# A minibinder at a tryptophan site on malonate decarboxylase holo-ACP synthase

A tryptophan on one of the target's strands marks this site, its broad ring offering both a packing surface and a hydrogen-bond donor. The target is malonate decarboxylase holo-[acyl-carrier-protein] synthase from Roseovarius, and the binder has 67 residues. All structures and outcomes here are computed, with no measured affinities behind them.

Target sequence: MTSRSPQRHDLVFVDPKFFGGTPMDRELAAWAGAGFPFVQRMQPGQAVACQLGWPRPLGAPRRRFGFSVPFDAVVWRSRPPHLRDVAAAAPDGWTQALRRAFTLEQAFNLRIRVYGSLAWQGLTGLRYVHANSDLDLLVEGLDGLAPGDRRAAISRLIAGATPRVDGEAVLADRAAISLREFLKESSQVLVRHLQGPRLEPHPLGGIA

Starting binder: MITYLIPIFTPRGTLYIKVKSKTKKIKVTKKVLKELIKEAKKLAKKKGYTKKEIKELVEKVKEEAKD

Folding the sequences together gives this model.
């Protein structure tokens, strides 16, 4: 794939040959060599290297690890998986929340992707989901809805859900707002850009 | 020629589709897309995917190529 503009939560596949010989580098190389990705982190505009995160499975001594690789080390980028692609990896207790998300995806013509523990469990087959894990959703396609429908879709995704549903609404410019922040009646909200968060006017004017 | 494994996420797991490229970064042309689809179908048939699942896979390959 020709390089497309990076986006938050991109899954980033790295050529394992770019890692050195330290014990940590060998672990990174083995991970990449197994075909597993890393995750795009905040990428300041002046950074000279790709900023990556390495979420670790349950039981790892360090659950999250940040590092960078040369831009030339990136082989491929994918958006996070669609919920339907990793739903089978979810605990049985998540069935109702998953069905609700699928129903809302169809009813509102949305695209729902997943990040966080369920995504990594589905991608790797390793254990990431624990008793207090959230279902972390990326909700795309909201810009095709009337303002009231945007709020209704998000509210129905998170209301009373077990597990707790969290995540982000993806804006037309590829920035994001927390789902819960999107529902707040505030004139300004924290908008998460690749380069960093900024406080910006609420897309719906504060009160819908 | 450099050989790359392109991941395609499916409900049954991730398929790794082999693609050859003359460059370090793969440019997805119409020719490369045809190759991706051909290899995806071949791999999915080997793994026992149904005709409907293979149709869905082809659409995912097209979507991934655009991203």
């Amino acid at each position: 794939m020709t390089s497309r503009s990076p986006q938050r939560h991109d899954l980033v596949f790295v050529d394992p040959k770019f890692f050195g010989g330290t014990p940590m580098d060998r672990e990174l190389a083995a991970w990449a060599g197994a075909g597993f990705p890393f995750v795009q982190r905040m990428q300041p505009g002046q950074a000279v290297a790709c900023q990556l995160g390495w979420p670790r499975p349950l039981g790892a001594p360090r659950r999250r690890f940040g590092f960078s690789v040369p831009f030339d080390a990136v082989v491929w980028r994918s958006r996070p998986p669609h919920l339907r692609d990793v739903a089978a990896a979810a605990p049985d207790g998540w069935t109702q929340a998953l069905r609700r998300a699928f129903t809302l995806e169809q009813a509102f013509n949305l695209r729902i992707r997943v990040y966080g523990s369920l995504a990594w469990q589905g991608l790797t087959g390793l254990r990431y989901v624990h008793a207090n894990s959230d279902l972390d959703l990326l909700v795309e396609g909201l810009d095709g809805l009337a303002p009231g429908d945007r709020r209704a879709a998000i509210s129905r995704l998170i209301a009373g859900a077990t597990p707790r549903v969290d995540g982000e609404a993806v804006l037309a410019d590829r920035a994001a707002i927390s789902l819960r922040e999107f529902l707040k009646e505030s004139s300004q909200v924290l908008v998460r850009h690749l380069q960093g968060p900024r406080l910006e006017p609420h897309p719906l004017g504060g009160i819908a | 020629m450099i050989t790359y494994l392109i991941p395609i996420f499916t409900p049954r797991g991730t398929l790794y589709i082999k693609v050859k490229s003359k460059t370090k970064k793969i440019k997805v042309t119409k020719k490369v897309l045809k190759e991706l689809i051909k290899e995806a179908k071949k791999l999915a048939k080997k793994k026992g995917y149904t005709k409907k699942e293979i149709k869905e896979l082809v659409e995912k390959v097209k979507e991934e190529a655009k991203d």

On the binder's first strand, Ile6 and Pro7 rest against target Trp76, while Phe9 lies among target Leu11, Phe13, Ser78, Pro81, Asp85 and Leu123. From its second helix, Lys60 and Glu63 form salt bridges with target Asp85 and Arg113, respectively. Each mutant is made from, and compared with, the best binder so far, called the incumbent.

## Near the target's N-terminus

Ile26Tyr/Ala65Phe ranks worse than the starting design, which is retained. Binder loop residue Ile26 shares a backbone hydrogen bond with target Met1, which Ala65 on the second helix only grazes. The mutant cannot be placed reliably, so crowding by the larger rings is only a guess.

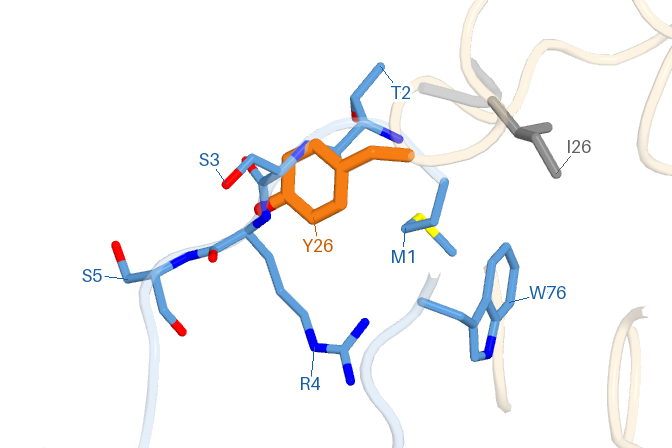
Ile26Tyr is overlaid on the earlier pose, with the old side chain gray, the new one orange, and target residues including Met1 and Trp76 blue. In every panel, a dashed line is a polar contact in that particular model; the description keeps to bonds found in a majority of the models.

Leu5Glu/Asp67Gln is expected to be a much stronger binder and becomes the incumbent. Position 5, on the first strand, has no lasting target contact with either side chain. At the binder's tail, Gln67 keeps the aspartate's packing against target Arg4 and adds a hydrogen bond to the backbone of target Arg79. An amide can donate hydrogen bonds where a carboxylate cannot, which may help, although neither mutation is tested alone.

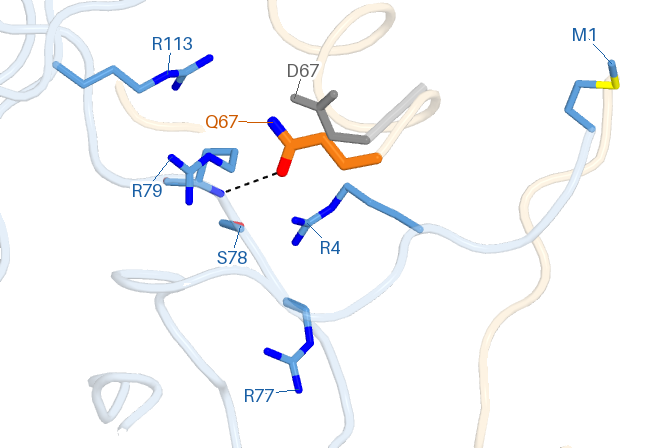
Asp67Gln is shown with target Arg4, Arg77, Ser78 and Arg79.

## The strands facing target Gly35 and Asp85

Thr10Ile/Tyr16Phe ranks far worse and is dropped. In the incumbent, Thr10 on the first strand brushes target Asp85, and Tyr16 on the second hydrogen-bonds to the backbone of target Gly35. Both mutations remove a hydroxyl, but with no dependable model of this complex the cause stays open.

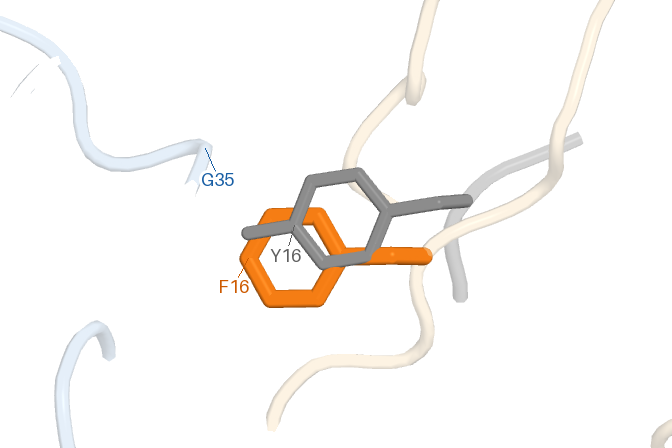
Tyr16Phe appears beside target Gly35.

Thr10Glu/Tyr16Leu is predicted to destabilize the complex greatly, so the incumbent stays. Binder Glu10 brings a negative charge close to target Asp85, while Leu16 gives up the Gly35 hydrogen bond and finds no steady contact instead. Repulsion and lost contact could both contribute.

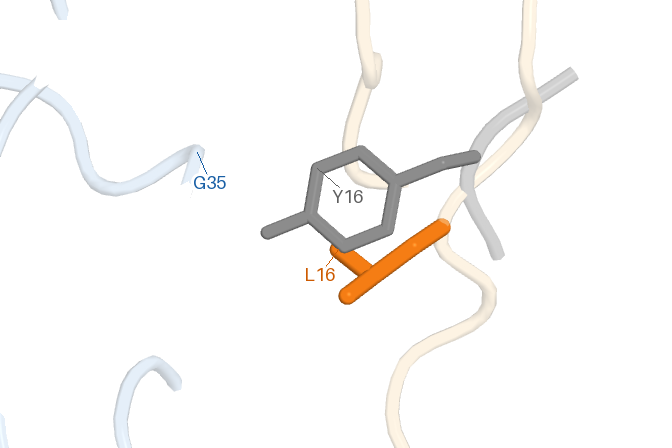
Tyr16Leu is drawn with target Gly35.

Tyr16Phe/Tyr49Phe ranks better, and both mutations carry forward. Binder Phe16 trades the hydrogen bond for packing against target Phe13 and Gly35. Loop position 49 has no steady target contact before or after, and binder Tyr4 loses its contact with target Val75. Phenylalanine is thus acceptable at 16, which suggests that Thr10Ile is the liability in the earlier pairing.

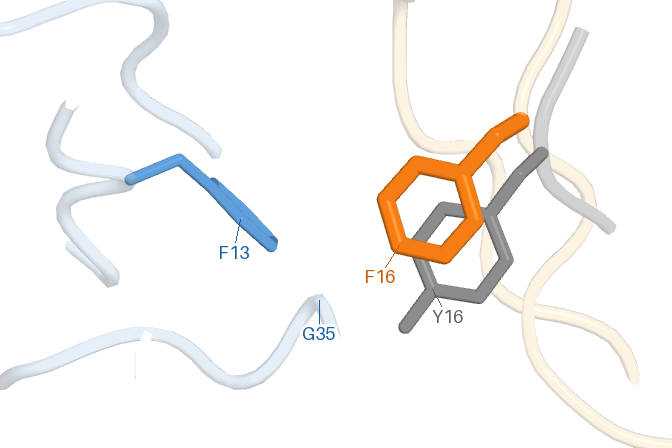
Tyr16Phe is shown with target Phe13 and Gly35.

## The patch around target Phe13, Leu123 and Trp76

With Phe9Leu/Thr14Phe, the design is expected to be a much weaker binder and is set aside. Binder Leu9 retains only target Pro81 and Leu123 from the ring's contacts. On the second strand, Phe14 packs against target Phe13, Pro37 and Leu123, where threonine merely skims Leu123. Binder Pro11 and Phe16 lose target Asp85 and Phe13, respectively, and Gln67 shifts its packing from Arg4 to Arg79. The new ring apparently cannot make up for these losses.

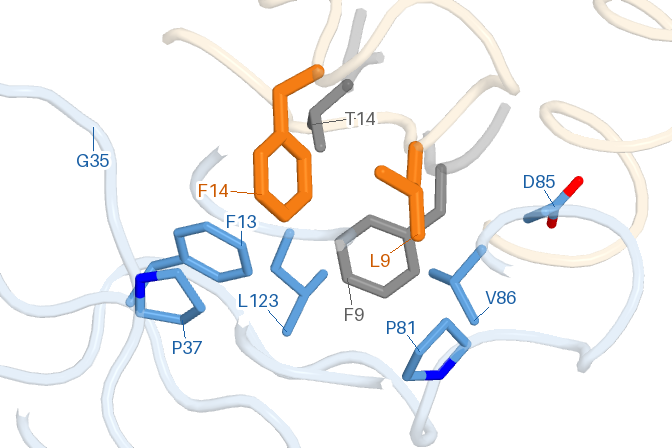
Phe9Leu/Thr14Phe is shown among target Phe13, Pro37, Pro81 and Leu123.

Ile6Trp/Phe9Asn ranks far below the incumbent and is discarded. It puts a bulkier residue where binder Ile6 meets target Trp76, and a small polar one where Phe9 fills a largely hydrophobic patch. Either could spoil the fit, but no reliable bound arrangement emerges to show how.

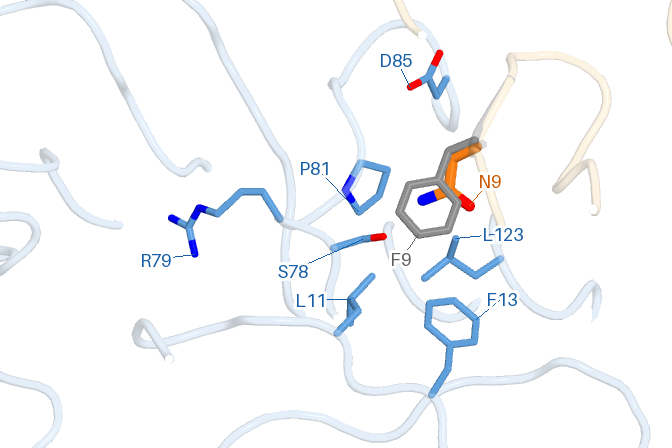
Phe9Asn is overlaid on the earlier pose near target Leu11, Phe13, Pro81 and Leu123.

Ile6His/Gln67Glu is predicted to be strongly destabilizing and is not kept. In the current incumbent, Gln67 packs against target Arg4 and hydrogen-bonds to it and to the backbone of target Arg77. Glutamate lacks the amide's donor group, while histidine makes the binder's contact with Trp76 more polar. Both explanations are tentative because the mutant's placement is uncertain.

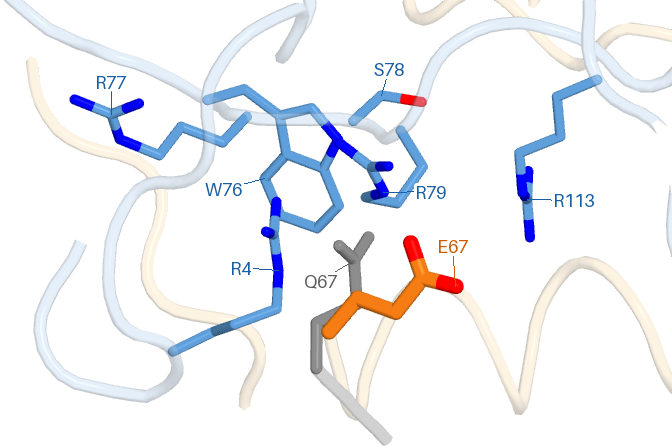
Gln67Glu appears with target Arg4, Trp76 and Arg77.

Phe9Ile/Pro11Asn ranks worse, leaving the incumbent in place. Binder Ile9 reaches only target Leu123, and Phe16 loses target Phe13. In the adjoining loop, Asn11 replaces proline's packing against target Asp85 with a backbone hydrogen bond. Like leucine, isoleucine seems too small to cover the patch.

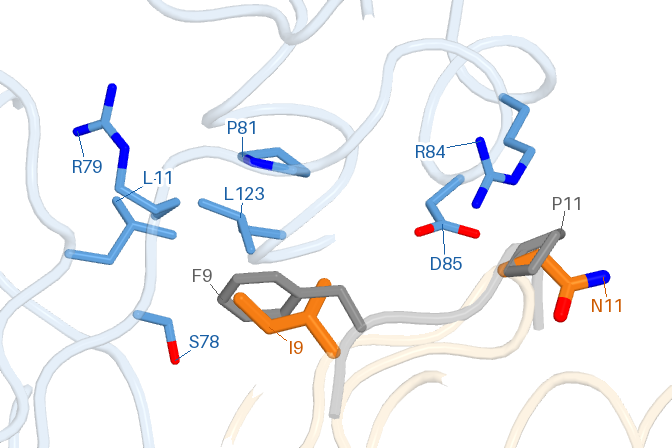
Phe9Ile/Pro11Asn is drawn with target Pro81, Asp85 and Leu123.

## The second helix and the tail

Thr10Asn/Glu64Asn is expected to bind much more weakly and is dropped. In the incumbent, Thr10 has only glancing contact with target Asp85, whereas helix residue Glu64 hydrogen-bonds to target Trp76 and Ser78 and leans on the tryptophan. The shorter, neutral asparagine may not reach these partners. However, no trustworthy pose confirms this, and the other Thr10 mutants also fare badly.

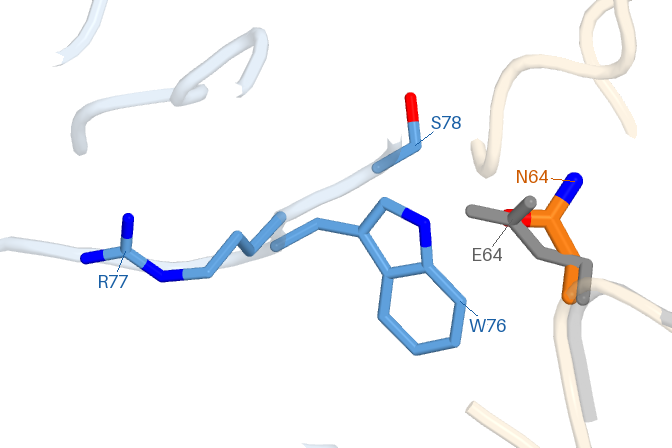
Glu64Asn is shown beside target Trp76, Arg77 and Ser78.

Pro11Lys/Glu63Gln ranks far worse, and the incumbent stands. Despite its positive charge, binder Lys11 only grazes target Asp85 and Arg84. Gln63 loses the salt bridge to target Arg113 and the hydrogen bond to His82, while Phe9 loses Asp85. Removing the charge pair is a plausible cost, as is loosening a loop that proline holds rigid.

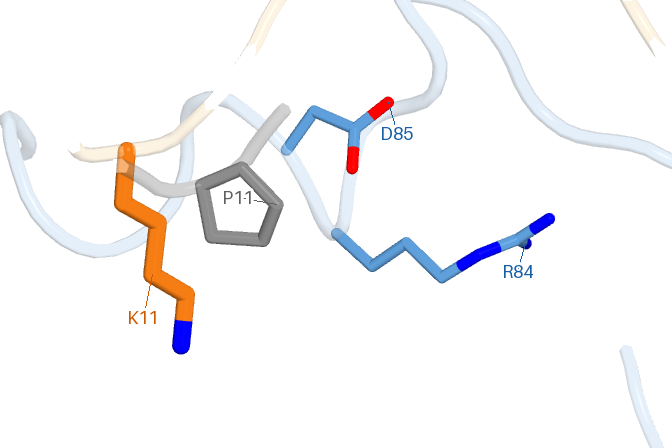
Pro11Lys appears next to target Arg84 and Asp85.

For Glu64Leu/Gln67Tyr, the prediction is a greatly destabilized complex, and neither mutation is kept. Binder Leu64 still packs against target Trp76, but its side chain cannot hydrogen-bond. Tyr67 trades glutamine's hydrogen bonds for faint contacts with target Ser3, Arg4 and Arg174. Binder Tyr4 regains Val75, yet Glu63 loses its polar partners and Phe16 loses Phe13. Packing alone seems insufficient along this polar edge.

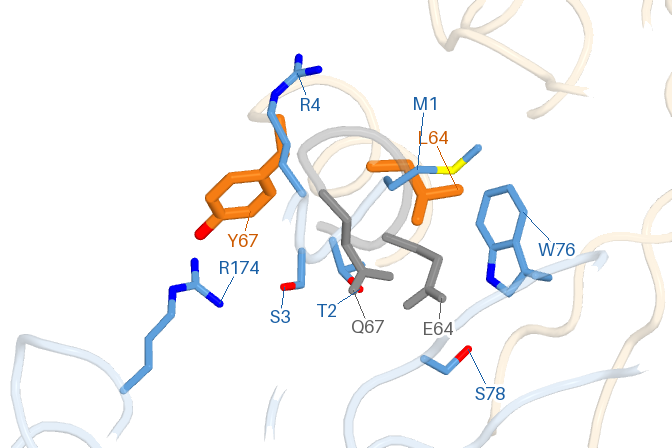
Glu64Leu/Gln67Tyr is shown with target Arg4, Trp76, Ser78 and Arg174.

Lys24Ile/Gln67Trp ranks far worse and is set aside. Loop position 24 goes from brushing target Met1 to packing against Ala73. Binder Trp67 stays against target Arg4 but exchanges glutamine's hydrogen bonds for a backbone bond to Ser3. The whole binder shifts, gaining contacts with target Val75 and Trp76, while its Phe9 and Phe16 leave Phe13 and Glu63 loses its bond to His82. The new contacts appear to be a poor trade.

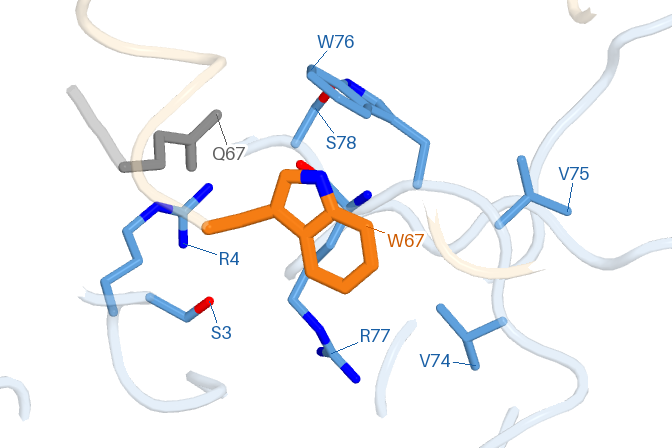
Gln67Trp is drawn near target Ser3, Arg4, Val75 and Trp76.

## The binder's strands and neighboring loops

Phe9Tyr/Pro11Phe is expected to be a far weaker binder and is discarded. Tyrosine adds a hydroxyl to a ring already closely surrounded by the target, and phenylalanine replaces the compact proline beside target Asp85. Crowding is possible, but the mutant has no convincing bound pose to inspect.

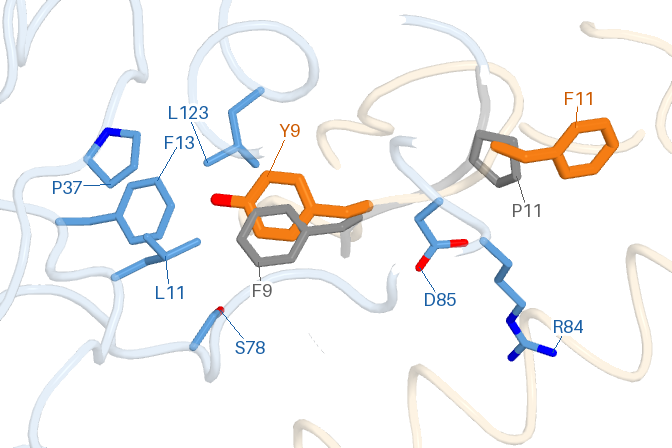
Phe9Tyr/Pro11Phe appears among target Leu11, Phe13, Asp85 and Leu123.

Thr14Ile/Ile26Leu is predicted to stabilize the complex and becomes the incumbent. Binder Ile14 packs against target Phe13 and Leu123, where threonine hardly reaches Leu123. Loop residue Leu26 still skims target Trp76 but no longer Met1, and Phe9 exchanges Asp85 for Pro80. Isoleucine keeps threonine's strand-friendly branching while adding nonpolar surface, a plausible source of the gain, though the pair is never separated.

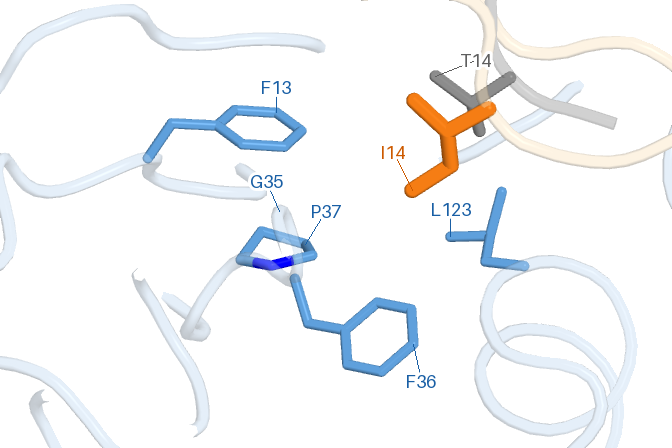
Thr14Ile is shown with target Phe13, Pro37 and Leu123.

## The whole interface

The best design overall carries Leu5Glu/Thr14Ile/Tyr16Phe/Ile26Leu/Tyr49Phe/Asp67Gln. It ranks far better than the start, and its interface is confidently modelled.

Final binder: MITYEIPIFTPRGILFIKVKSKTKKLKVTKKVLKELIKEAKKLAKKKGFTKKEIKELVEKVKEEAKQ

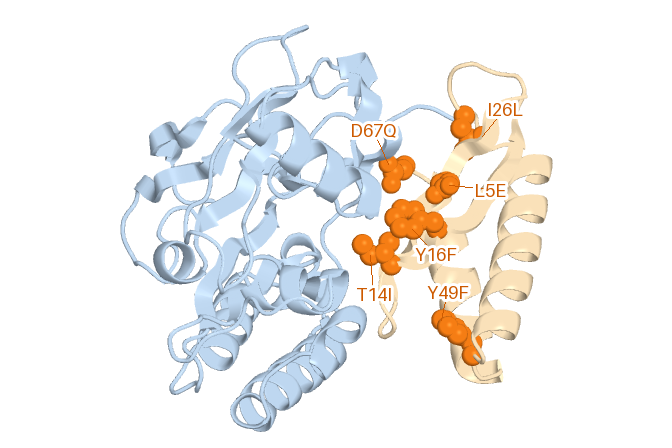
The final complex shows the target in pale blue and the binder in pale orange, with side chains that differ from the start as orange spheres.

The predictions favor a nonpolar binder face over target Phe13 and Leu123, with phenylalanine at 9 and 16 and isoleucine at 14. Beside it, binder Ile6 and Pro7 cover target Trp76, and Pro11 rests against Asp85. Along the polar edge, they favor glutamate at 63 for target His82 and Arg113, glutamate at 64 for Trp76 and Ser78, and a neutral amide at 67 that can hydrogen-bond to the target backbone. Binder Lys60 keeps its salt bridge to Asp85 but is never varied.

The mutations come in pairs, so warnings about single positions remain inferences. The predictions disfavor replacing binder Phe9, even with tyrosine, and changing Ile6, Thr10 or Pro11. They also weigh against placing an acid beside target Asp85, giving up either interface glutamate on the helix, and putting an acidic or bulky aromatic side chain at 67.